# Designing a minibinder against a CoA-binding protein

The target was a CoA-binding protein from a Planctomycetota bacterium: MPQADSVQILKDCRTLAIVGLSNNPERVSNSVCAYMRQHGYRIIGVNPNYPEVFGETCYPSLSEMPKEVRDEVELVVVFRRPEEVPELLTECADLGLSKVWLQLGVASVVALEIAEKRNLEIVEEQCLMVVHSLYSSP

The starting binder had 64 residues: SEEERREREEKIRGIILSLEWFIKFVEARLSGGGDDDDDDDEMSNEEYIAEARKRIAMYRRALQ

Predicted starting complex, target first:
């Protein structure tokens, strides 16, 4: 299965739905997304634990995101443990959210099989901040 | 070709540097020792560092 070009995805996408975005500044998900937000990315949190993150509404799931908001999402980014990801990728495919970024440590064999079967465009096992810093370095 | 090999190696070295930067970024945040954590569904900071180190080792081996 061909992996999507991570740099091109970050150049092409600006509105990110972050599944598993923590409101705790000491968590990687929060720190990475704060970095991305400072560099012009719109961050929409998806986590049942919080009503808001970064001053924007945080939705309990992708399915509970209003269609008008979901239509703006250009990339789904996942900060979840691997066992939770297969169901999430099925949800993405069912909702027509075809571009998915799996953060470091998130992928599994089962998840990648679903992505292939459902024709999802996947970045595997990379950090948004790391990739952004590579292409923004002179 | 030699040009293709050089381009691949330069990309790999850039990835290694960025992963090293990521590790320092995460390590700077470990001093807080956060005790309030409702997000057990995300890897811990220590787990992220371990994963990044594993990838650095993999990429360094690829520079042979």
């Amino acid at each position: 299965m061909p992996q999507a070009d991570s740099v091109q995805i970050l150049k092409d996408c600006r509105t990110l739905a972050i599944v598993g975005l923590s409101n705790n500044p000491e968590r990687v998900s929060n720190s990475v997304c704060a970095y991305m937000r400072q560099h012009g990315y719109r961050i929409i949190g998806v986590n049942p634990n919080y009503p808001e993150v970064f001053g924007e509404t945080c939705y309990p799931s992708l399915s509970e995101m209003p269609k008008e908001v979901r239509d703006e999402v250009e990339l789904v980014v996942v900060f979840r443990r691997p066992e939770e990801v297969p169901e999430l990728l099925t949800e993405c495919a069912d909702l027509g959210l075809s571009k998915v970024w799996l953060q470091l440590g998130v992928a599994s064999v089962v998840a990648l099989e679903i992505a292939e079967k459902r024709n999802l465009e996947i970045v595997e096992e990379q950090c948004l901040m790391v990739v952004h810093s590579l292409y923004s370095s002179p | 070709s030699e040009e293709e090999r050089r381009e691949r190696e330069e990309k790999i070295r850039g990835i290694i540097l960025s992963l090293e930067w990521f590790i320092k970024f995460v390590e700077a945040r470990l001093s807080g020792g956060g005790d309030d954590d409702d997000d057990d569904d995300e890897m811990s900071n220590e787990e992220y560092i371990a994963e990044a180190r594993k990838r650095i080792a993999m990429y360094r081996r690829a520079l042979q």

The site combined a largely hydrophobic surface, including target Val28, Leu104, Met129 and Val130, with a polar region around target Arg27, Ser29 and Arg81. The binder laid its first helix across the hydrophobic surface and an acidic loop along the polar region, while its second helix reached target Glu125.

All structures and outcomes here were computed, not measured, with each effect judged by comparing predicted interfaces. Each design was built on and compared with the parent sequence, the best one so far. Residues belong to the binder unless marked as the target's.

1. Met43→His with Asn45→Asp left the ranking unchanged. In the loop, His43 added hydrogen bonds to target Arg81 and the backbone of target Gly105. In the second helix, Asp45 lost the bond to the backbone of target Glu26. Gain and loss may have cancelled, and neither substitution was kept.

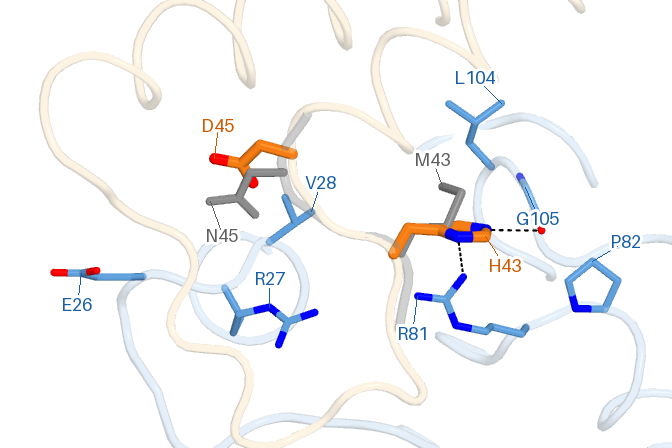
Met43→His and Asn45→Asp near target Glu26, Arg81 and Gly105, with old side chains gray, new ones orange and target residues blue. Only one of the repeated predictions is pictured each time, with dashes for its possible hydrogen bonds; some don't hold up in repeat predictions, and the text doesn't count them.

2. Gly14→Asn, Arg29→Gln and Asp41→Ala were together predicted to be harmless, but were not adopted. On the first helix, Asn14 only grazed target Leu134, and Gln29 preserved the hydrogen bond to target Ser31. Ala41 removed a negative charge beside target Glu84 while keeping the loop's backbone bond to target Arg81.

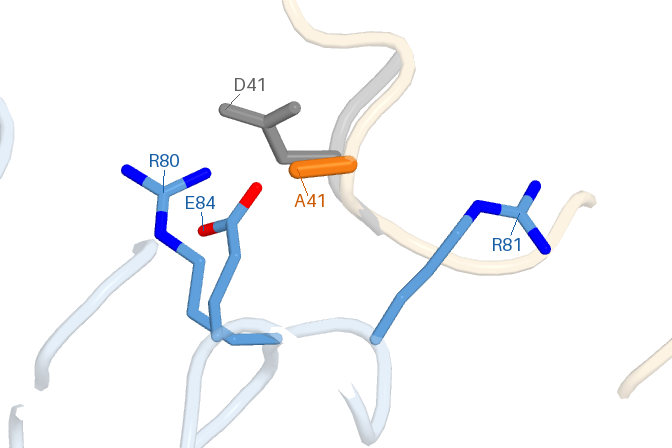
Asp41→Ala beside target Arg80, Arg81 and Glu84.

3. Asp41→Gly alone ranked level with the parent sequence, which stayed in place. The backbone hydrogen bond to target Arg81 survived without a side chain, suggesting that this position worked mainly through its backbone.

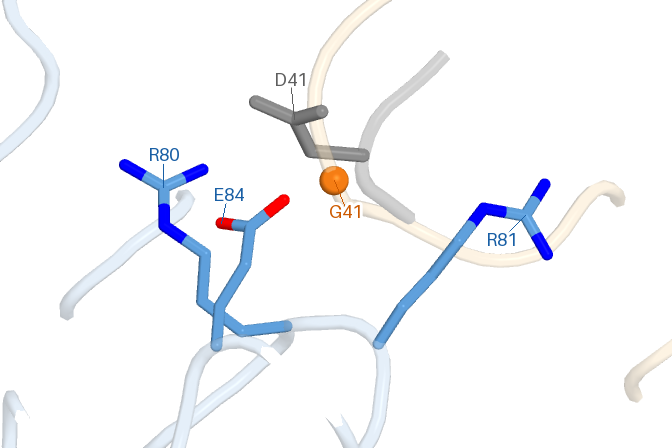
Asp41→Gly beside target Arg80, Arg81 and Glu84.

4. Arg29→Met made no appreciable difference and was set aside. Methionine gave up the hydrogen bond to target Ser31 and lay against target Glu26, Val28 and Ser31, apparently an even trade of polar bonding for packing.

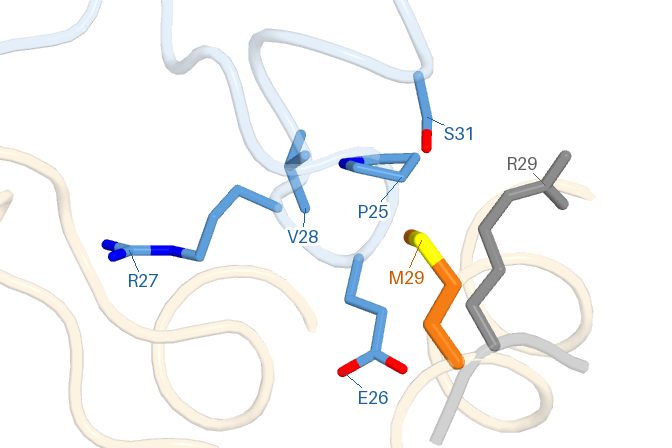
Arg29→Met near target Glu26, Val28 and Ser31.

5. With Gly14→Asn and Ser18→Tyr, the ranking held steady and the parent sequence remained. Asn14 found no lasting partner. On the first helix, Tyr18 extended serine's contact with target Val130 to target Leu134, but that extra coverage brought no evident benefit.

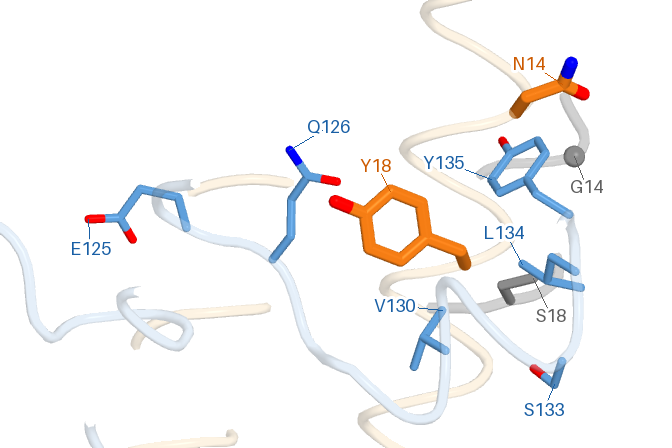
Ser18→Tyr and Gly14→Asn near target Val130, Leu134 and Tyr135.

6. Met43→Tyr improved the modelled interface and was carried forward. Tyrosine retained methionine's contacts, added packing against target Arg81 and Pro82, and hydrogen-bonded to the backbone of target Gly105. Histidine had made that bond too, so the larger ring's packing may have been the difference. Elsewhere, Tyr59 gained a hydrogen bond to target Glu125.

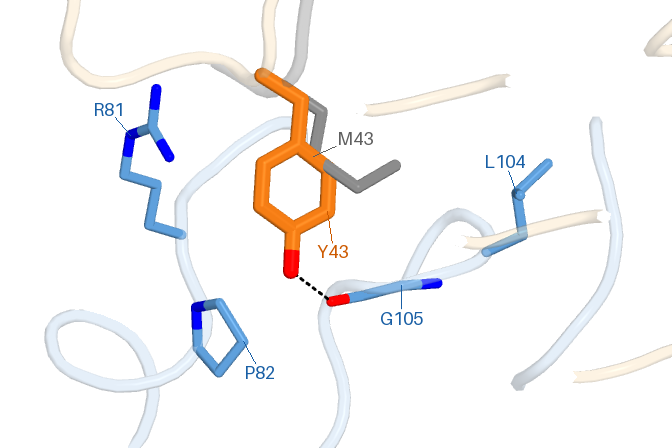
Met43→Tyr beside target Arg81, Pro82 and Gly105.

7. Asp37→Gly with Glu42→Arg ranked far worse and was discarded. Asp37 had formed a salt bridge with target Arg27, and Glu42 had hydrogen-bonded to target Ser29. The binder could no longer be placed reliably. Removing loop acids and adding a positive charge near target arginines plausibly spoiled the charge match.

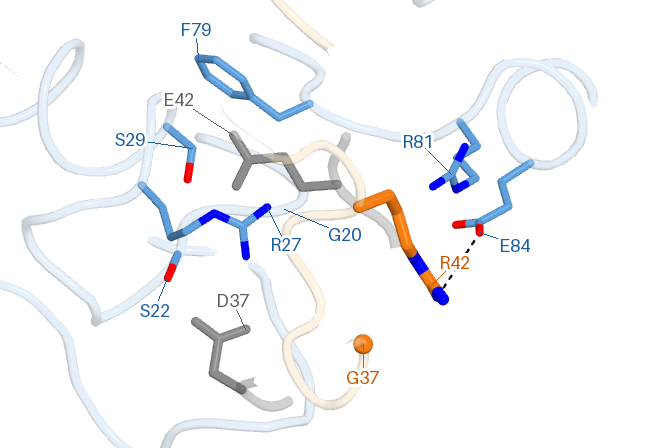
Glu42→Arg and Asp37→Gly with target Arg27, Ser29 and Arg81.

8. Phe22→Val, Val26→Arg and Asp37→Asn were predicted to be very harmful together and were dropped. Phe22 had rested against target Val28, Leu104 and Cys127, with Val26 at the edge of that patch. No trustworthy arrangement emerged, so lost aromatic bulk, a charge beside hydrophobic surface and the missing Asp37 salt bridge all remained possible causes.

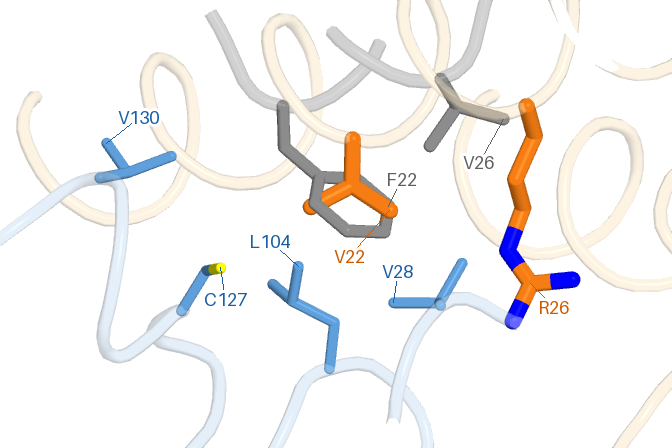
Phe22→Val and Val26→Arg with target Val28, Leu104 and Cys127.

9. Lys11→Arg with Ser18→Glu ranked better and became the parent sequence. Where serine had made only glancing contact, Glu18 hydrogen-bonded to target Gln126 and Tyr135 and leaned against target Val130. Arg11 merely brushed target Gln3, making glutamate the likelier contributor, although neither was tested alone.

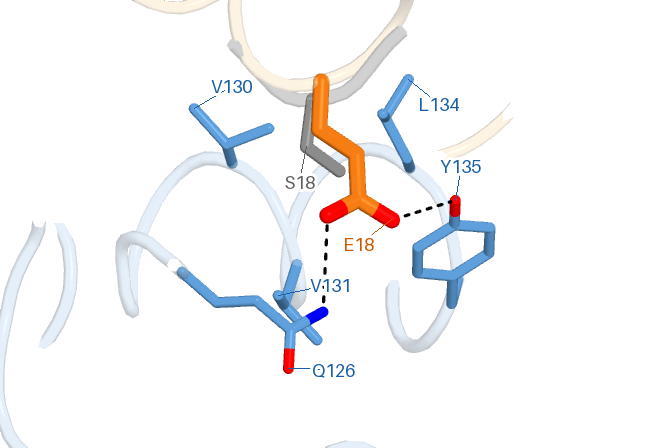
Ser18→Glu near target Gln126, Val130 and Tyr135.

10. After Phe25→Leu, Gly34→Trp and Asp39→His, the modelled interface deteriorated sharply, and none was kept. Phe25 had covered target Ser31 and Met129. In the loop, the Gly34 backbone had bonded to target Asn24 and Arg27, and Asp39 to target Asn47 and Asn49. Helix packing or loop shape may have suffered, but the new placement was too uncertain to tell.

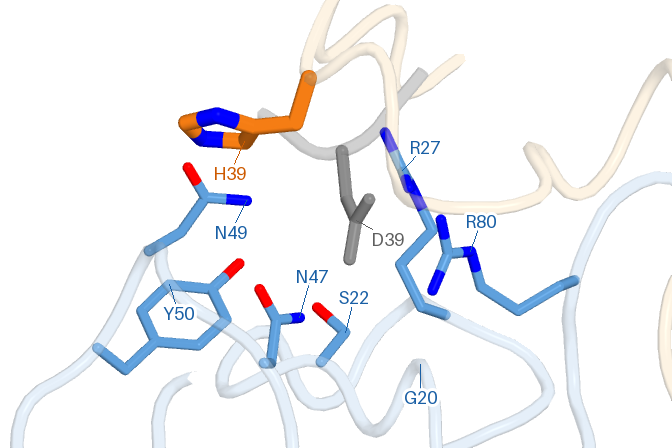
Asp39→His with target Arg27, Asn47 and Asn49.

11. Leu19→His, Trp21→Phe and Ala52→Gln ranked worse and were rejected. His19 gained a hydrogen bond to target Glu125, but it and Gln52 put polar groups against target Leu104. Phe21 touched target Val130 in place of target Leu134. Meanwhile, Glu18 lost its bonds to target Gln126 and Tyr135, which may explain the decline.

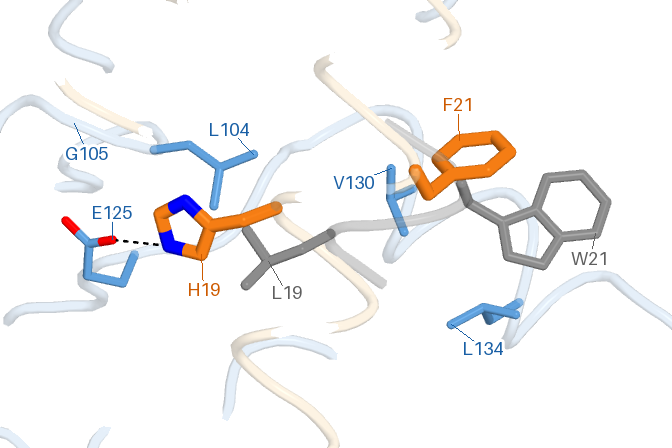
Leu19→His and Trp21→Phe near target Leu104, Glu125, Val130 and Leu134.

12. Glu18→Asn, Asp39→Asn and Glu42→Met were predicted to be harmful as a set, so the parent sequence stood. Asn18 bonded to the backbone of target Cys127 instead of target Gln126 and Tyr135, and Asn39 lost aspartate's hydrogen bonds. Met42 left target Arg27 and Ser29 for the surface around target Arg81. The new contacts apparently could not replace the polar network.

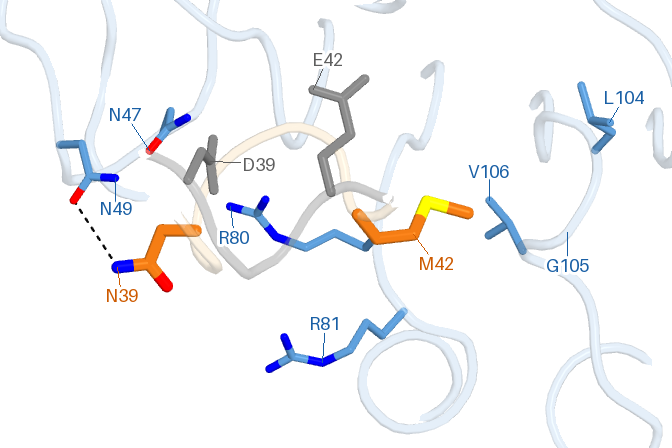
Glu42→Met and Asp39→Asn near target Asn49, Arg80, Arg81 and Gly105.

13. Asp35→Asn was neutral in the ranking and was not retained. Aspartate had no stable partner at this loop position, and asparagine only skimmed target Arg27, so the charge seemed dispensable.

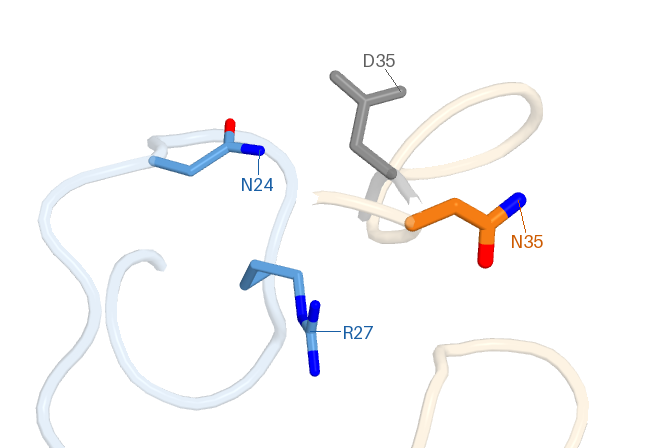
Asp35→Asn near target Asn24 and Arg27.

14. Phe25→Gln, Asp38→Trp and Arg55→Asn ranked far worse and were abandoned. The substitutions removed the aromatic ring against target Met129 and the second helix's salt bridge to target Glu125, while adding bulk at a lightly engaged loop position. Any of these could have mattered, and the predicted complex was too unreliable to show new contacts.

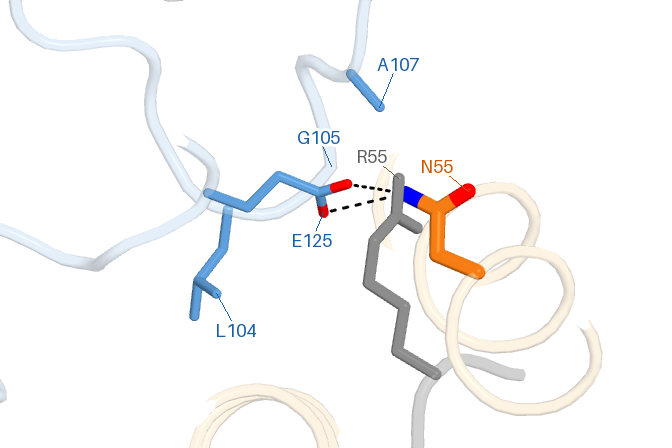
Arg55→Asn with target Leu104 and Glu125.

15. Glu18→Asp with Asp41→Glu made the modelled interface deteriorate, and both were dropped. Charges were conserved, yet Asp18 lost the bonds to target Gln126 and Tyr135, probably for lack of reach. Glu41 lost the backbone bond to target Arg81, and the binder shifted on the site.

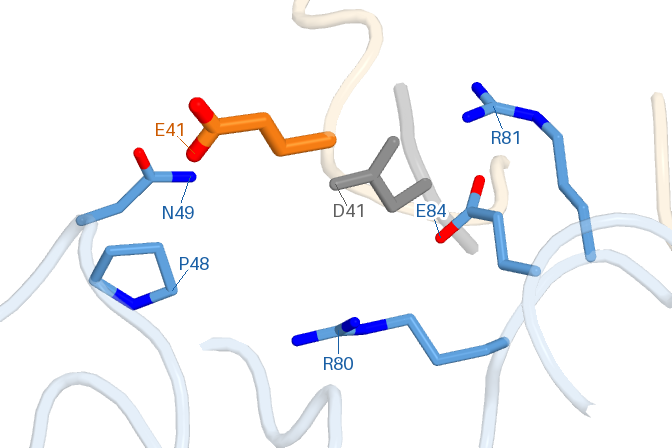
Asp41→Glu near target Asn49, Arg80 and Arg81.

16. Ile15→Leu, Trp21→Glu and Arg29→Met were jointly predicted to be helpful and entered the parent sequence. Leu15 reached target Gln126 and Met29 met target Val28 and Ser31, both from positions that had lacked steady contact. Glu21 stayed against target Leu134, as tryptophan had. Broader packing along the first helix may have helped, though Met29 alone had earlier been neutral.

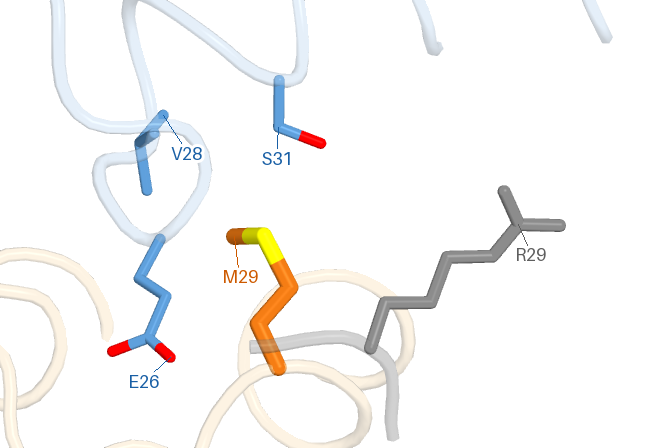
Arg29→Met beside target Glu26, Val28 and Ser31.

17. With Leu17→His, Gly34→Ala and Asn45→His, the modelled interface improved, and all were kept. His17 settled against target Leu134, which leucine had not engaged. Ala34 still grazed target Glu26, His45 preserved the bond to that residue's backbone, and Met29 spread onto target Glu26 and Arg27. Added packing was a plausible cause, though no substitution was isolated.

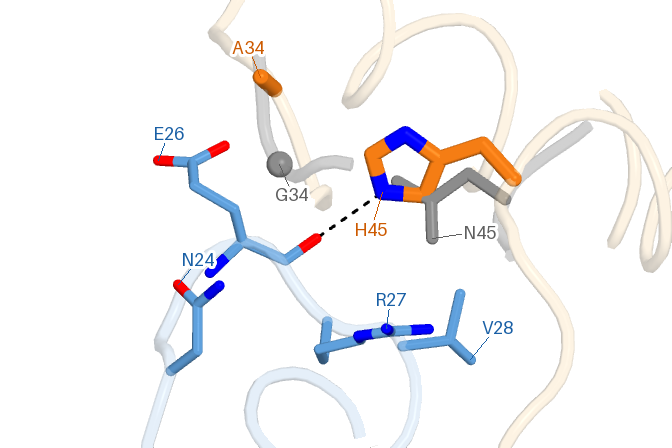
Asn45→His and Gly34→Ala near target Glu26 and Arg27.

18. Gly14→Thr, Asp35→Asn and Asp41→Gly were predicted to be harmless but went no further. Thr14 remained at the fringe of target Tyr135, and Gly41 kept a backbone bond to target Arg81. The backbone at position 35 switched from target Arg27 to target Glu26, with Asp36 taking over the former partner.

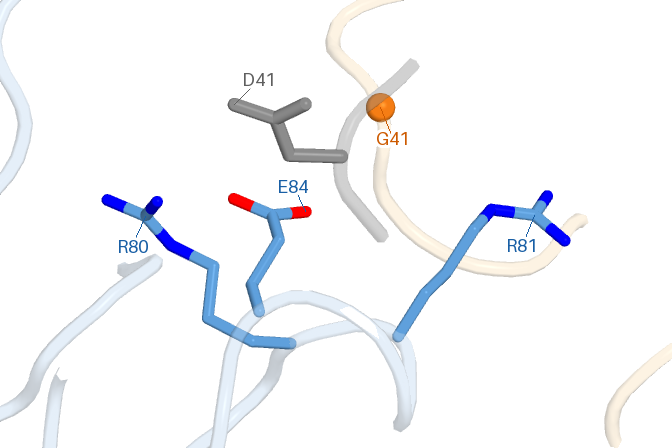
Asp41→Gly near target Arg80, Arg81 and Glu84.

19. Leu30→Ile, Asp35→Asn and Met58→Leu ranked better and were adopted. Helix positions 30 and 58 had no lasting target contact before or after. The loop backbone exchanged partners as in the previous design, Ala34 closed onto target Glu26, and Val26 lost its packing against target Val28. These contacts did not clearly explain the gain.

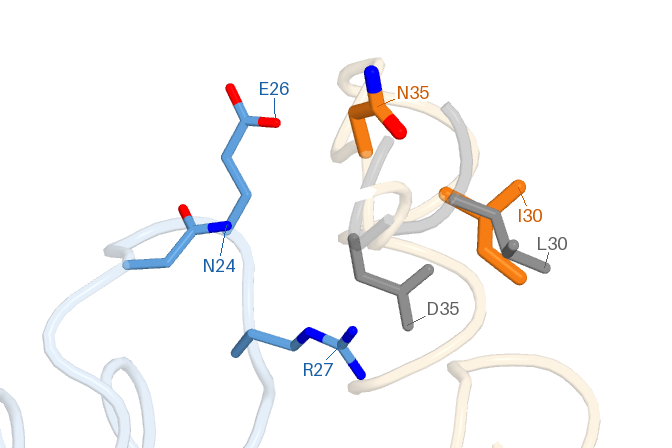
Asp35→Asn and Leu30→Ile near target Asn24, Glu26 and Arg27.

Design 19 was the best overall, with a confidently predicted interface that ranked far better than the start: SEEERREREERIRGLIHELEEFIKFVEAMISGGANDDDDDDEYSHEEYIAEARKRIALYRRALQ

It carried Lys11→Arg, Ile15→Leu, Leu17→His, Ser18→Glu, Trp21→Glu, Arg29→Met, Leu30→Ile, Gly34→Ala, Asp35→Asn, Met43→Tyr, Asn45→His and Met58→Leu.

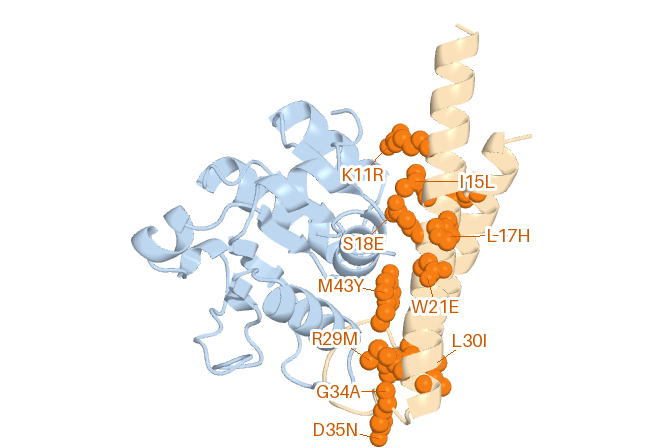
The final complex, with the target pale blue, the binder pale orange and side chains that differ from the start as orange spheres.

On the first helix, the predictions favored a hydrophobic face, with Leu19, Phe22, Phe25 and Met29 covering target Val28, Leu104, Met129 and Val130. Leu15 and His17 extended that face to target Gln126 and Leu134, while position 21 did not need an aromatic ring. At position 18 they favored glutamate, long enough to hydrogen-bond to target Gln126 and Tyr135.

In the loop, they favored acids facing target Arg27, with Glu42 bonded to target Ser29. They also favored Tyr43 against target Arg81 and Gly105, the only substitution predicted to help on its own. Position 41 tolerated small residues that preserved its backbone bond. On the second helix, Glu47 and Arg55 supplied complementary charges for target Arg81 and Glu125.

The predictions argued against shrinking Phe22 or Phe25, shortening Glu18, crowding target Leu104 with polar groups, and replacing Asp37, Asp39, Glu42 or Arg55. Those cautions all came from combined substitutions, so each one individually remained an inference.